Researcher: The target is 6,7-dimethyl-8-ribityllumazine synthase from Bacteroidota: MSTTDLSHYDPSQVPSGEKKKVTIIVSEWNSDITFALRDGAVKTLREFGVREDDIVVRYVPGSFELLYATAKTLQFGNCDAIIVLGSIIRGETPHFDYISESVMVNLGNLNTHTKQLSGSTYVPIINGVLTTNDKQQALDRAGGKLGNKGVEAAVTALKMLRF

The starting minibinder is: SEDLDAYLRAVAAYFYKDPAEQEAFFRRVSELIRAGNPEDSEEIRNLFLRGGIKQLRRKHPKHFEGLSDEEIRALLSN

Here is the predicted structure of the unmutated complex.
């Protein structure tokens, strides 16, 4: 049986987050979705031992600003991992796919290139941006019937930090 | 940091095909971020938006040929 629940994971496989500092960058565009993602991520990090004072949440107006905010966080964030949360929902215009591609490719390139270049200090960047055809599909993945992408992102961040 | 440099070079390579444009983006954005002045935040954002517009036009010219830079910028700024 395939899993379709983003919040389904084996807790025994998730490392402790004690003494880890995590920055979460949240797009305010579609905030009813992205704030649910934020809540899932924060709750999960705390469940695995990340102290509330070690979770820093930052906000940007939209999904493209996530790219710029990640750069600032790498320079000044003083954190062990970055989680990026957003929701891009197909609108009436046909441009959605190309705009989503630009954001998602850049975020994907981050994980590939930062790992190769960061020999001694490595800050994983976890992509928690939803790209969906409508708002209900995003709600389903922001705490609805398909789980919470923010929870999945937090689990991924903790697994990446064990290195 | 090295993580910042690696990130910015990957972004530059995605936005621009021309190595000179990649280096210009990298150096200017890196300079502004490292300076840390809050007043520079809009310029940094605009540099990212300019790169995004360039990449979209290069990769999908038929789709964007009827749009002005300001229209594409508005789509990216959501």
């Amino acid at each position: 049986m395939s899993t379709t629940d983003l919040s389904h994971y084996d807790p025994s496989q998730v490392p402790s987050g004690e003494k880890k500092k995590v920055t979460i960058i949240v797009s305010e565009w579609n905030s009813d979705i992205t704030f649910a993602l934020r809540d899932g991520a924060v709750k999960t990090l705390r469940e695995f031992g990340v102290r509330e004072d070690d979770i820093v949440v930052r906000y940007v107006p939209g999904s493209f600003e996530l790219l710029y905010a990640t750069a600032k966080t790498l320079q000044f964030g003083n954190c062990d991992a970055i989680i990026v949360l957003g929701s891009i929902i197909r609108g009436e215009t046909p441009h959605f796919d190309y705009i989503s591609e630009s954001v998602m490719v850049n975020l994907g390139n981050l994980n590939t290139h930062t790992k190769q270049l960061s020999g001694s200090t490595y800050v994983p960047i976890i992509n928690g941006v939803l790209t969906t055809n409508d708002k209900q599909q995003a709600l389903d993945r922001a705490g609805g019937k398909l789980g919470n992408k923010g929870v999945e992102a937090a689990v991924t961040a903790l697994k990446m930090l064990r290195f | 940091s090295e993580d910042l440099d690696a990130y910015l070079r990957a972004v530059a390579a995605y936005f621009y095909k021309d190595p000179a444009e990649q280096e210009a983006f990298f150096r200017r954005v890196s300079e502004l971020i490292r300076a840390g002045n809050p007043e520079d935040s809009e310029e940094i954002r605009n540099l990212f938006l300019r790169g995004g517009i360039k990449q979209l036009r290069r990769k999908h010219p038929k789709h964007f040929e009827g749009l002005s830079d300001e229209e594409i910028r508005a789509l990216l700024s959501n």

Modeller: All structures and binding outcomes here are computed, not measured.

Researcher: Binder Phe15, in helix 1, rests against target Phe64. Does Phe15Arg raise binding?

Modeller: It doesn't; predicted binding falls, and no reliable pose emerges. Arginine's charge probably suits this aromatic contact poorly.

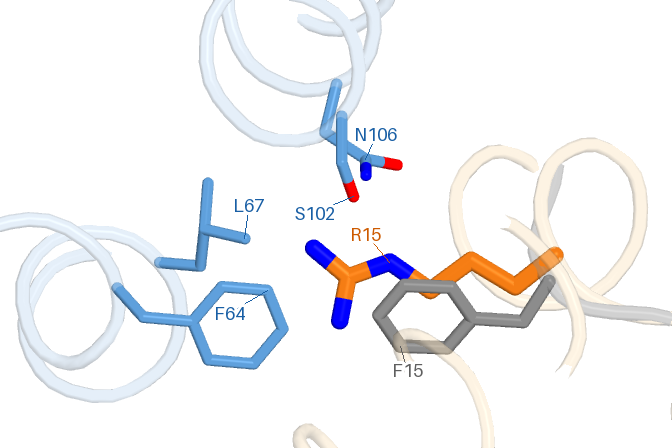
Phe15Arg overlaid on the earlier pose, old side chain gray and new orange, with target residues including Phe64 and Leu67 in blue. Here and below, any dashes link polar atoms that lie close in one sampled model; the text goes by what most predictions agree on, which may be fewer bonds.

Researcher: Binder Phe48, in helix 3, contacts target Leu67 and Tyr68. Does Phe48Arg loosen the hold?

Modeller: Yes, the predicted hold is reduced, and the binder's placement becomes uncertain. The likely cost is burying a charge against a hydrophobic patch.

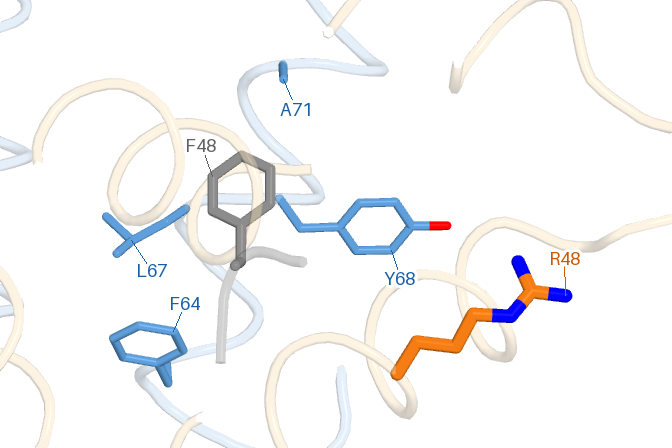
Phe48Arg overlaid on the earlier pose, beside target Leu67 and Tyr68.

Researcher: Binder Tyr14, in helix 1, lies against target Ser102, Val105 and Asn106. How does Tyr14Asn affect complex formation?

Modeller: It is predicted to be strongly favoured, and this design becomes the reference. Asn14 only grazes target Asn106, and binder Arg45 loses its packing against target Glu65. These contacts don't explain the gain; perhaps the bulky ring fits this partly polar surface badly.

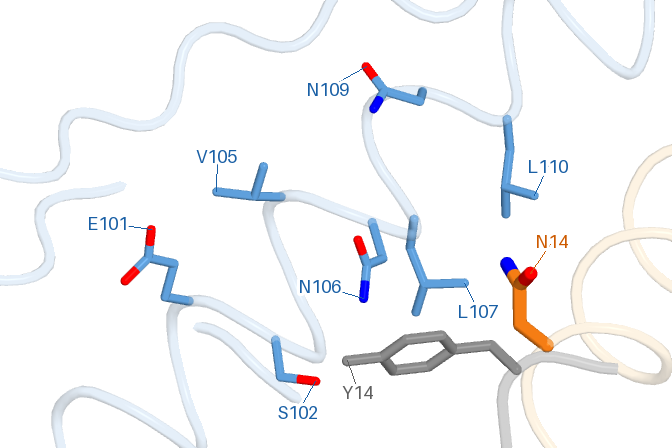
Tyr14Asn near target Ser102, Val105, Asn106 and Asn109.

Researcher: Binder Arg34, in helix 2, brushes target Gln75 and Phe76. Is Arg34Tyr better, worse or equivalent?

Modeller: A far worse binder, by prediction. Tyrosine settles against target Gln75, so the contacts offer no clear cause. Losing a charged, well-hydrated side chain may matter.

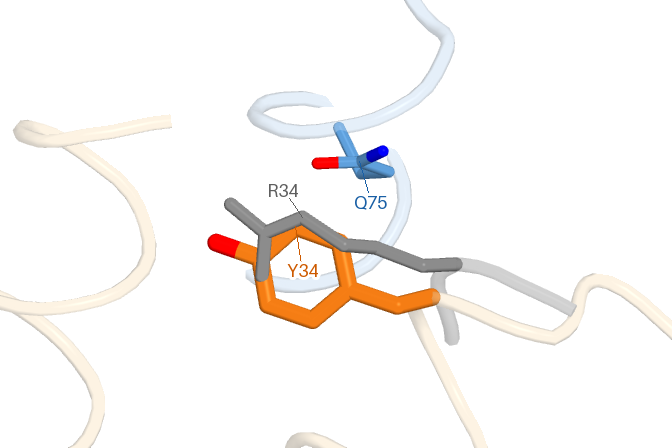
Arg34Tyr beside target Gln75.

Researcher: Binder Leu49, in helix 3, touches target Phe64. Does Leu49Met raise binding?

Modeller: It doesn't; predicted binding is about flat, so leucine stays. Methionine keeps that contact, and binder Arg45 regains its packing against target Glu65. Either hydrophobic side chain seems adequate.

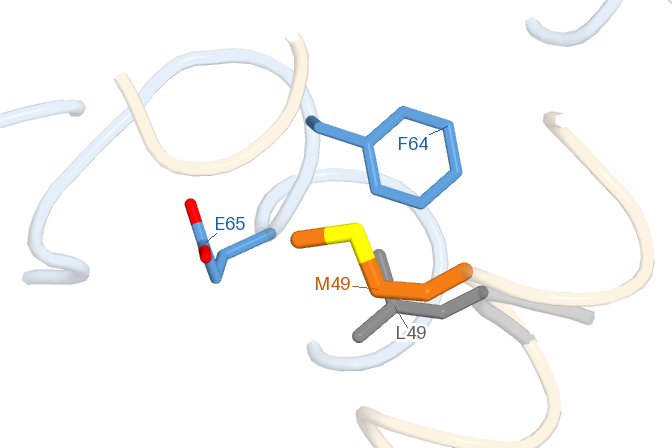
Leu49Met beside target Phe64 and Glu65.

Researcher: Binder Leu56, also in helix 3, meets target Ile99. Does Leu56Pro weaken the hold?

Modeller: Yes, the modelled hold is greatly reduced, with no dependable pose. Proline lacks the backbone hydrogen a helix needs, so it may distort this segment as well as remove leucine's packing.

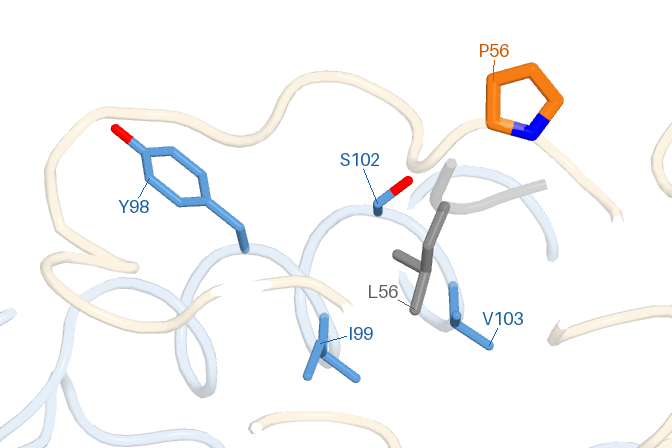
Leu56Pro overlaid on the earlier pose, near target Tyr98 and Ile99.

Researcher: Binder His63, in a loop, leans on target Tyr98. What does His63Arg do to complex formation?

Modeller: It is predicted to be strongly disfavoured. Arginine keeps the packing and adds a hydrogen bond to that tyrosine, so the contacts don't account for the drop. A compact ring may fit better than a long, charged chain.

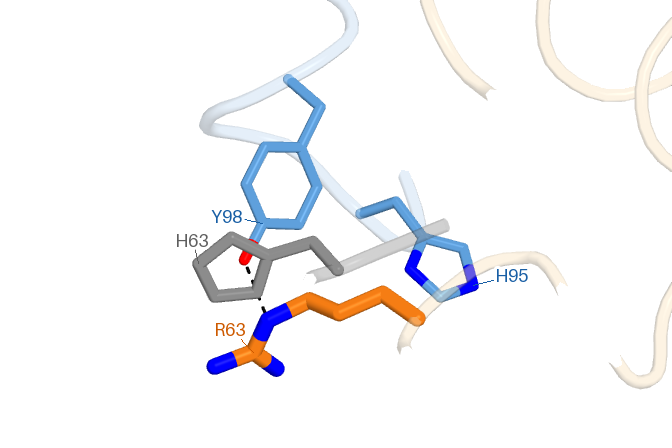
His63Arg beside target His95 and Tyr98.

Researcher: Binder Tyr7, in helix 1, hydrogen-bonds to target Leu67's backbone amid Thr70, Ala71, Leu74, Leu110 and Ile125. Binder Ile33, in helix 2, meets target Ala71 and Gln75, while binder Phe48 covers target Leu67 and Tyr68. How does Tyr7Leu+Ile33Leu+Phe48Gln compare?

Modeller: It is a far worse predicted binder, and cannot be placed reliably. Removing two aromatic rings from hydrophobic surfaces is a plausible cause, though no single change can be blamed.

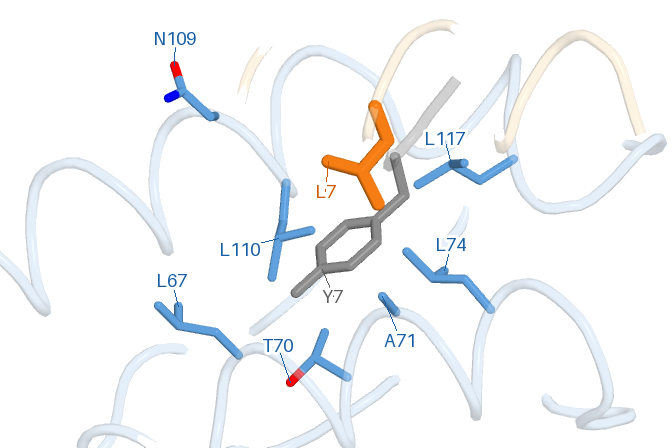
Tyr7Leu among target Leu67, Thr70, Ala71, Leu74 and Leu110.

Researcher: Binder Asp3, in helix 1, touches target Tyr122 and hydrogen-bonds to Val123's backbone. Binder Arg34 skims target Gln75 and Phe76, and binder His63 meets target Tyr98. Does Asp3Gly+Arg34Tyr+His63Arg raise binding?

Modeller: It doesn't; predicted binding drops sharply and the pose is uncertain. Arg34Tyr and His63Arg each do badly alone, so this says little about glycine.

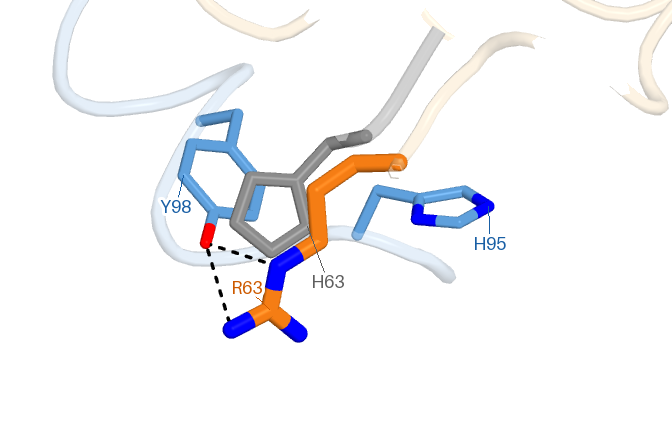
His63Arg in the combined design, near target His95 and Tyr98.

Researcher: Back at binder Leu56, against target Ile99, does Leu56Phe reduce the hold?

Modeller: Yes, the predicted hold is much weaker, without a trustworthy pose. Phenylalanine is hydrophobic but may be too bulky. Together with proline, it suggests this site needs both leucine's shape and an intact helix.

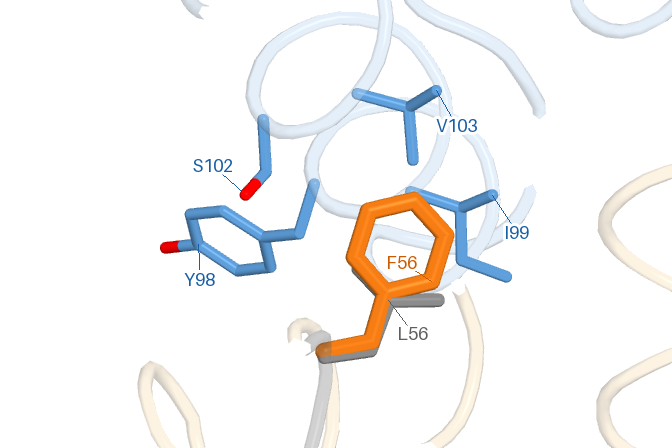
Leu56Phe overlaid on the earlier pose, near target Tyr98 and Ile99.

Researcher: Binder Gly36, in a loop, just reaches target Phe76. How does Gly36Ile affect complex formation?

Modeller: It is predicted to be heavily disfavoured, with no clear bound arrangement. A branched side chain could crowd the target or prevent a turn that glycine allows.

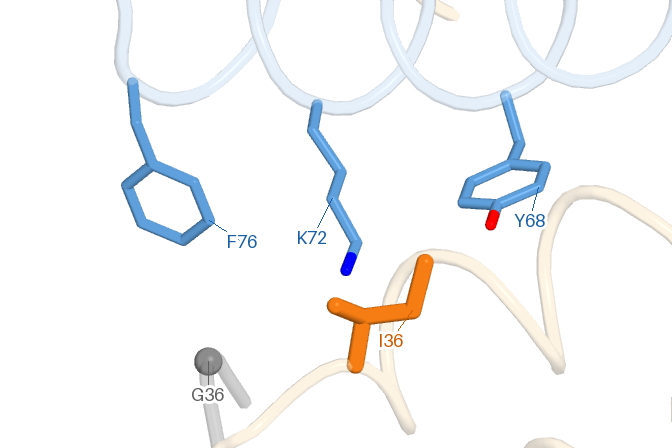
Gly36Ile overlaid on the earlier pose, near target Tyr68, Lys72 and Phe76.

Researcher: Binder Ser41, in helix 3, hydrogen-bonds to target Lys72. Is Ser41Asp better, worse or equivalent?

Modeller: A better predicted binder, and the new reference. Aspartate forms a salt bridge with that lysine, and both touches and hydrogen-bonds to target Tyr68. Binder His63 also gains contacts with target His95. Pairing opposite charges probably helps.

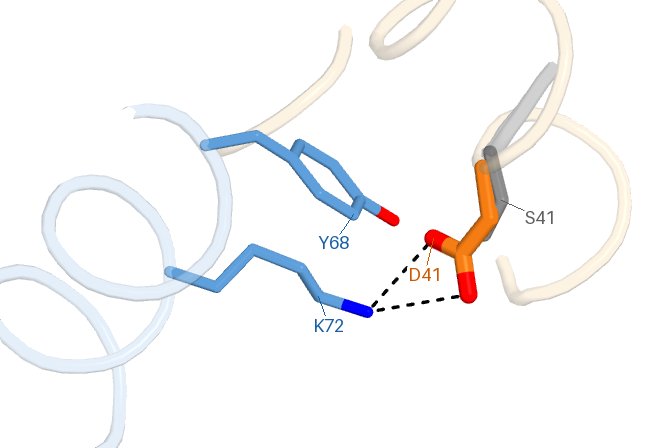
Ser41Asp beside target Tyr68 and Lys72.

Researcher: Binder Ser77, in helix 4, grazes target Glu65. Does Ser77His raise binding?

Modeller: It doesn't; computed binding is essentially level, so serine stays. Histidine hydrogen-bonds to that glutamate and binder Arg45 reaches target Tyr68, while binder His63 trades its contacts with target His95 for a hydrogen bond to Tyr98. Gains and losses may cancel.

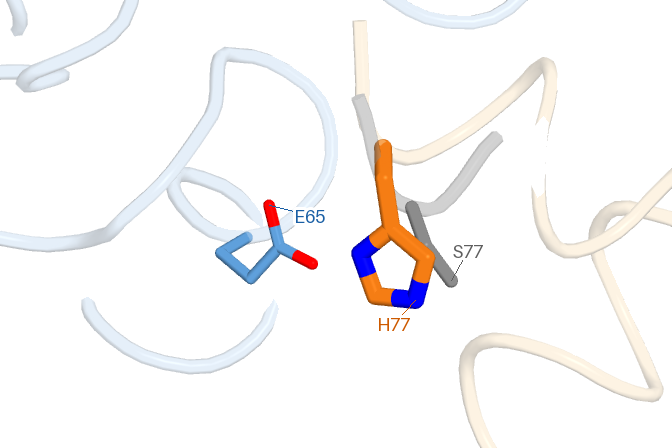
Ser77His beside target Glu65.

Researcher: Binder Asp3 hydrogen-bonds to target Val123's backbone. Does Asp3Gln loosen the hold?

Modeller: No, the predicted hold is about the same, and aspartate stays. Glutamine keeps the bond and lies against target Leu74, Thr114 and Val123, while binder Leu67 loses target His95. The negative charge appears dispensable.

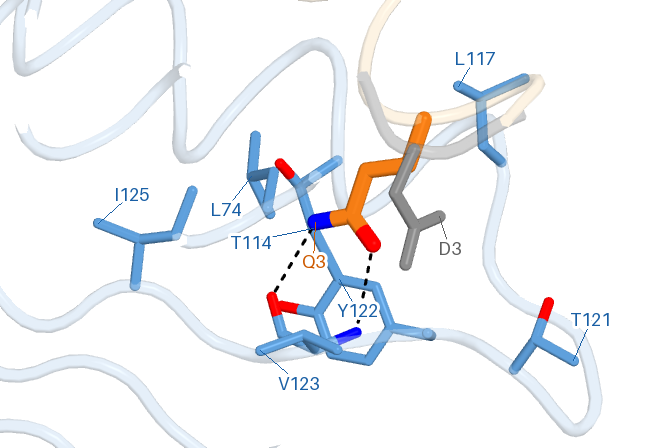
Asp3Gln near target Leu74, Thr114 and Val123.

Researcher: Binder Asp3 and Tyr7 bond to the backbones of target Val123 and Leu67 respectively, with the tyrosine in its largely hydrophobic pocket. Binder Phe15 now only brushes target Phe64 and Asn106. What does Asp3Tyr+Tyr7Trp+Phe15Ser do to complex formation?

Modeller: It is predicted to be strongly disfavoured. Tyr3 keeps its backbone bond and adds packing. Trp7 occupies the pocket but bonds to target Asn106's backbone instead. Ser15 makes no lasting contact, and binder His63 loses target His95. The losses may outweigh new packing here and elsewhere, but the three changes can't be separated.

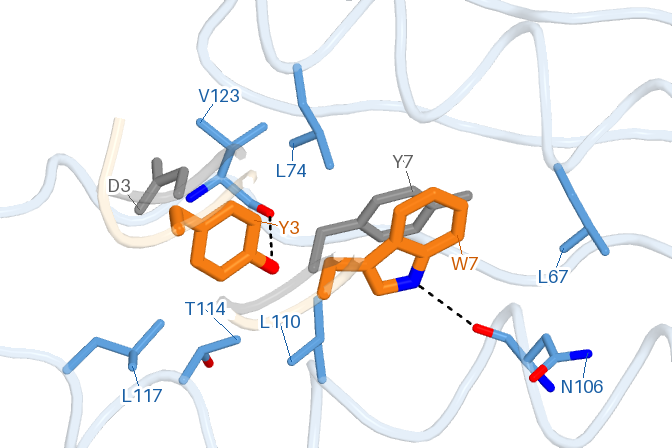
Tyr7Trp and Asp3Tyr near target Leu67, Leu74, Asn106 and Val123.

Researcher: Binder Ile33 meets target Ala71 and Gln75. Binder Gln55, in helix 3, hydrogen-bonds to target Ser102 and Asn106, and the binder's terminal Asn78 touches target Trp29. Is Ile33Leu+Gln55Arg+Asn78His better, worse or equivalent?

Modeller: A better binder, by prediction, and all three changes join the reference. Leu33 rests on target Ala71 and Lys72, and Arg55 makes a salt bridge with target Glu101. His78 lies against target Trp29 and Thr93, hydrogen-bonds to Thr93, and bonds through its backbone to target Ser63.

Elsewhere, binder Arg45 and Phe48 gain packing, Ala6 and Ala10 lose some, and Asp41 loses its bond to target Tyr68. The new charge pair and better-anchored tail could both contribute, but neither is isolated.

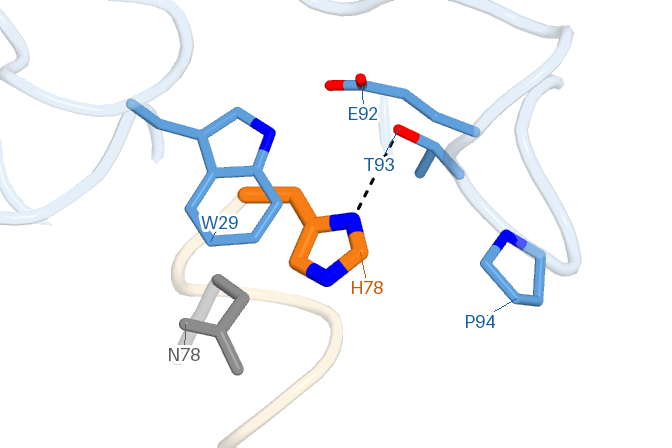
Asn78His beside target Trp29, Glu92, Thr93 and Pro94.

Researcher: Binder His60, in a loop, rests on target Tyr98 and hydrogen-bonds to Glu101. Does His60Ile raise binding?

Modeller: It doesn't; predicted binding falls, so histidine stays. Isoleucine keeps the packing but cannot make the hydrogen bond. Binder Arg55 gains a bond to target Ser102, but binder Asn14 loses one to target Asn109, and binder His63 and Phe64 each lose an interaction with target Tyr98. Histidine's polar ring may help organize this loop.

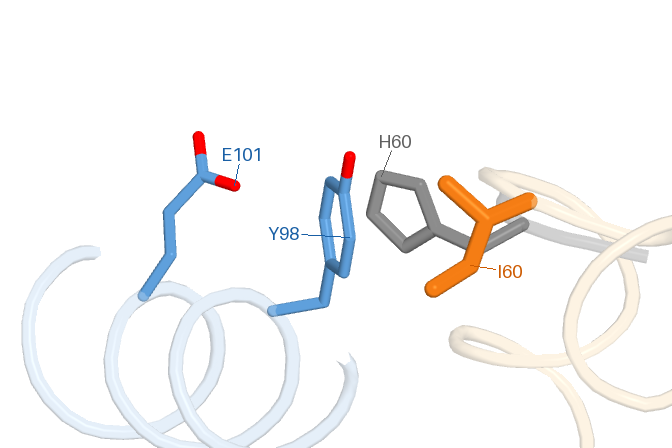
His60Ile beside target Tyr98 and Glu101.

Researcher: Which design ranks highest overall?

Modeller: The one carrying Tyr14Asn+Ile33Leu+Ser41Asp+Gln55Arg+Asn78His, predicted to bind far better than the start, with a confidently modelled interface: SEDLDAYLRAVAANFYKDPAEQEAFFRRVSELLRAGNPEDDEEIRNLFLRGGIKRLRRKHPKHFEGLSDEEIRALLSH

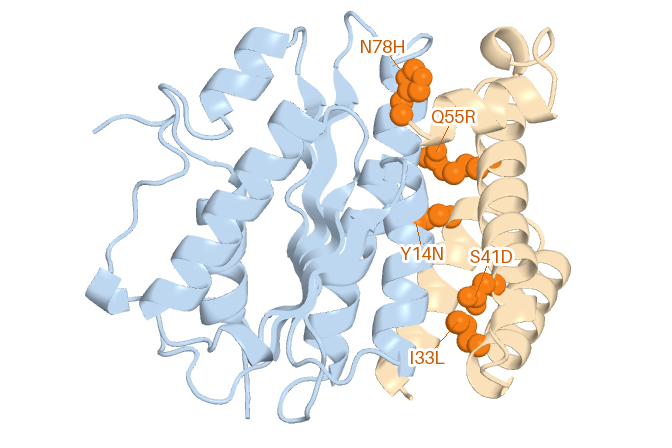
The whole final complex, target pale blue and binder pale orange, with side chains that differ from the start as orange spheres.

Researcher: What does this target want from a binder?

Modeller: The predictions favour a hydrophobic centre. Binder Tyr7 and Phe48 cover the target helix around Leu67 and Ala71, binder Phe15 and a leucine or methionine at 49 cover target Phe64, and binder Leu56 sits by target Tyr98 and Ile99.

Around that centre they favour matched polar groups: a small asparagine at binder 14 near target Asn106 and Asn109, aspartate at binder 41 facing target Lys72, and histidines at binder 60 and 63 against target Tyr98. Binder Leu33, Arg55 and His78 are supported only as a set.

They disfavour arginine at binder 15, 48 or 63, proline or phenylalanine at 56, isoleucine at 36 or 60, and tyrosine at 34. Extra contacts alone, as at binder 3 and 77, need not improve predicted binding.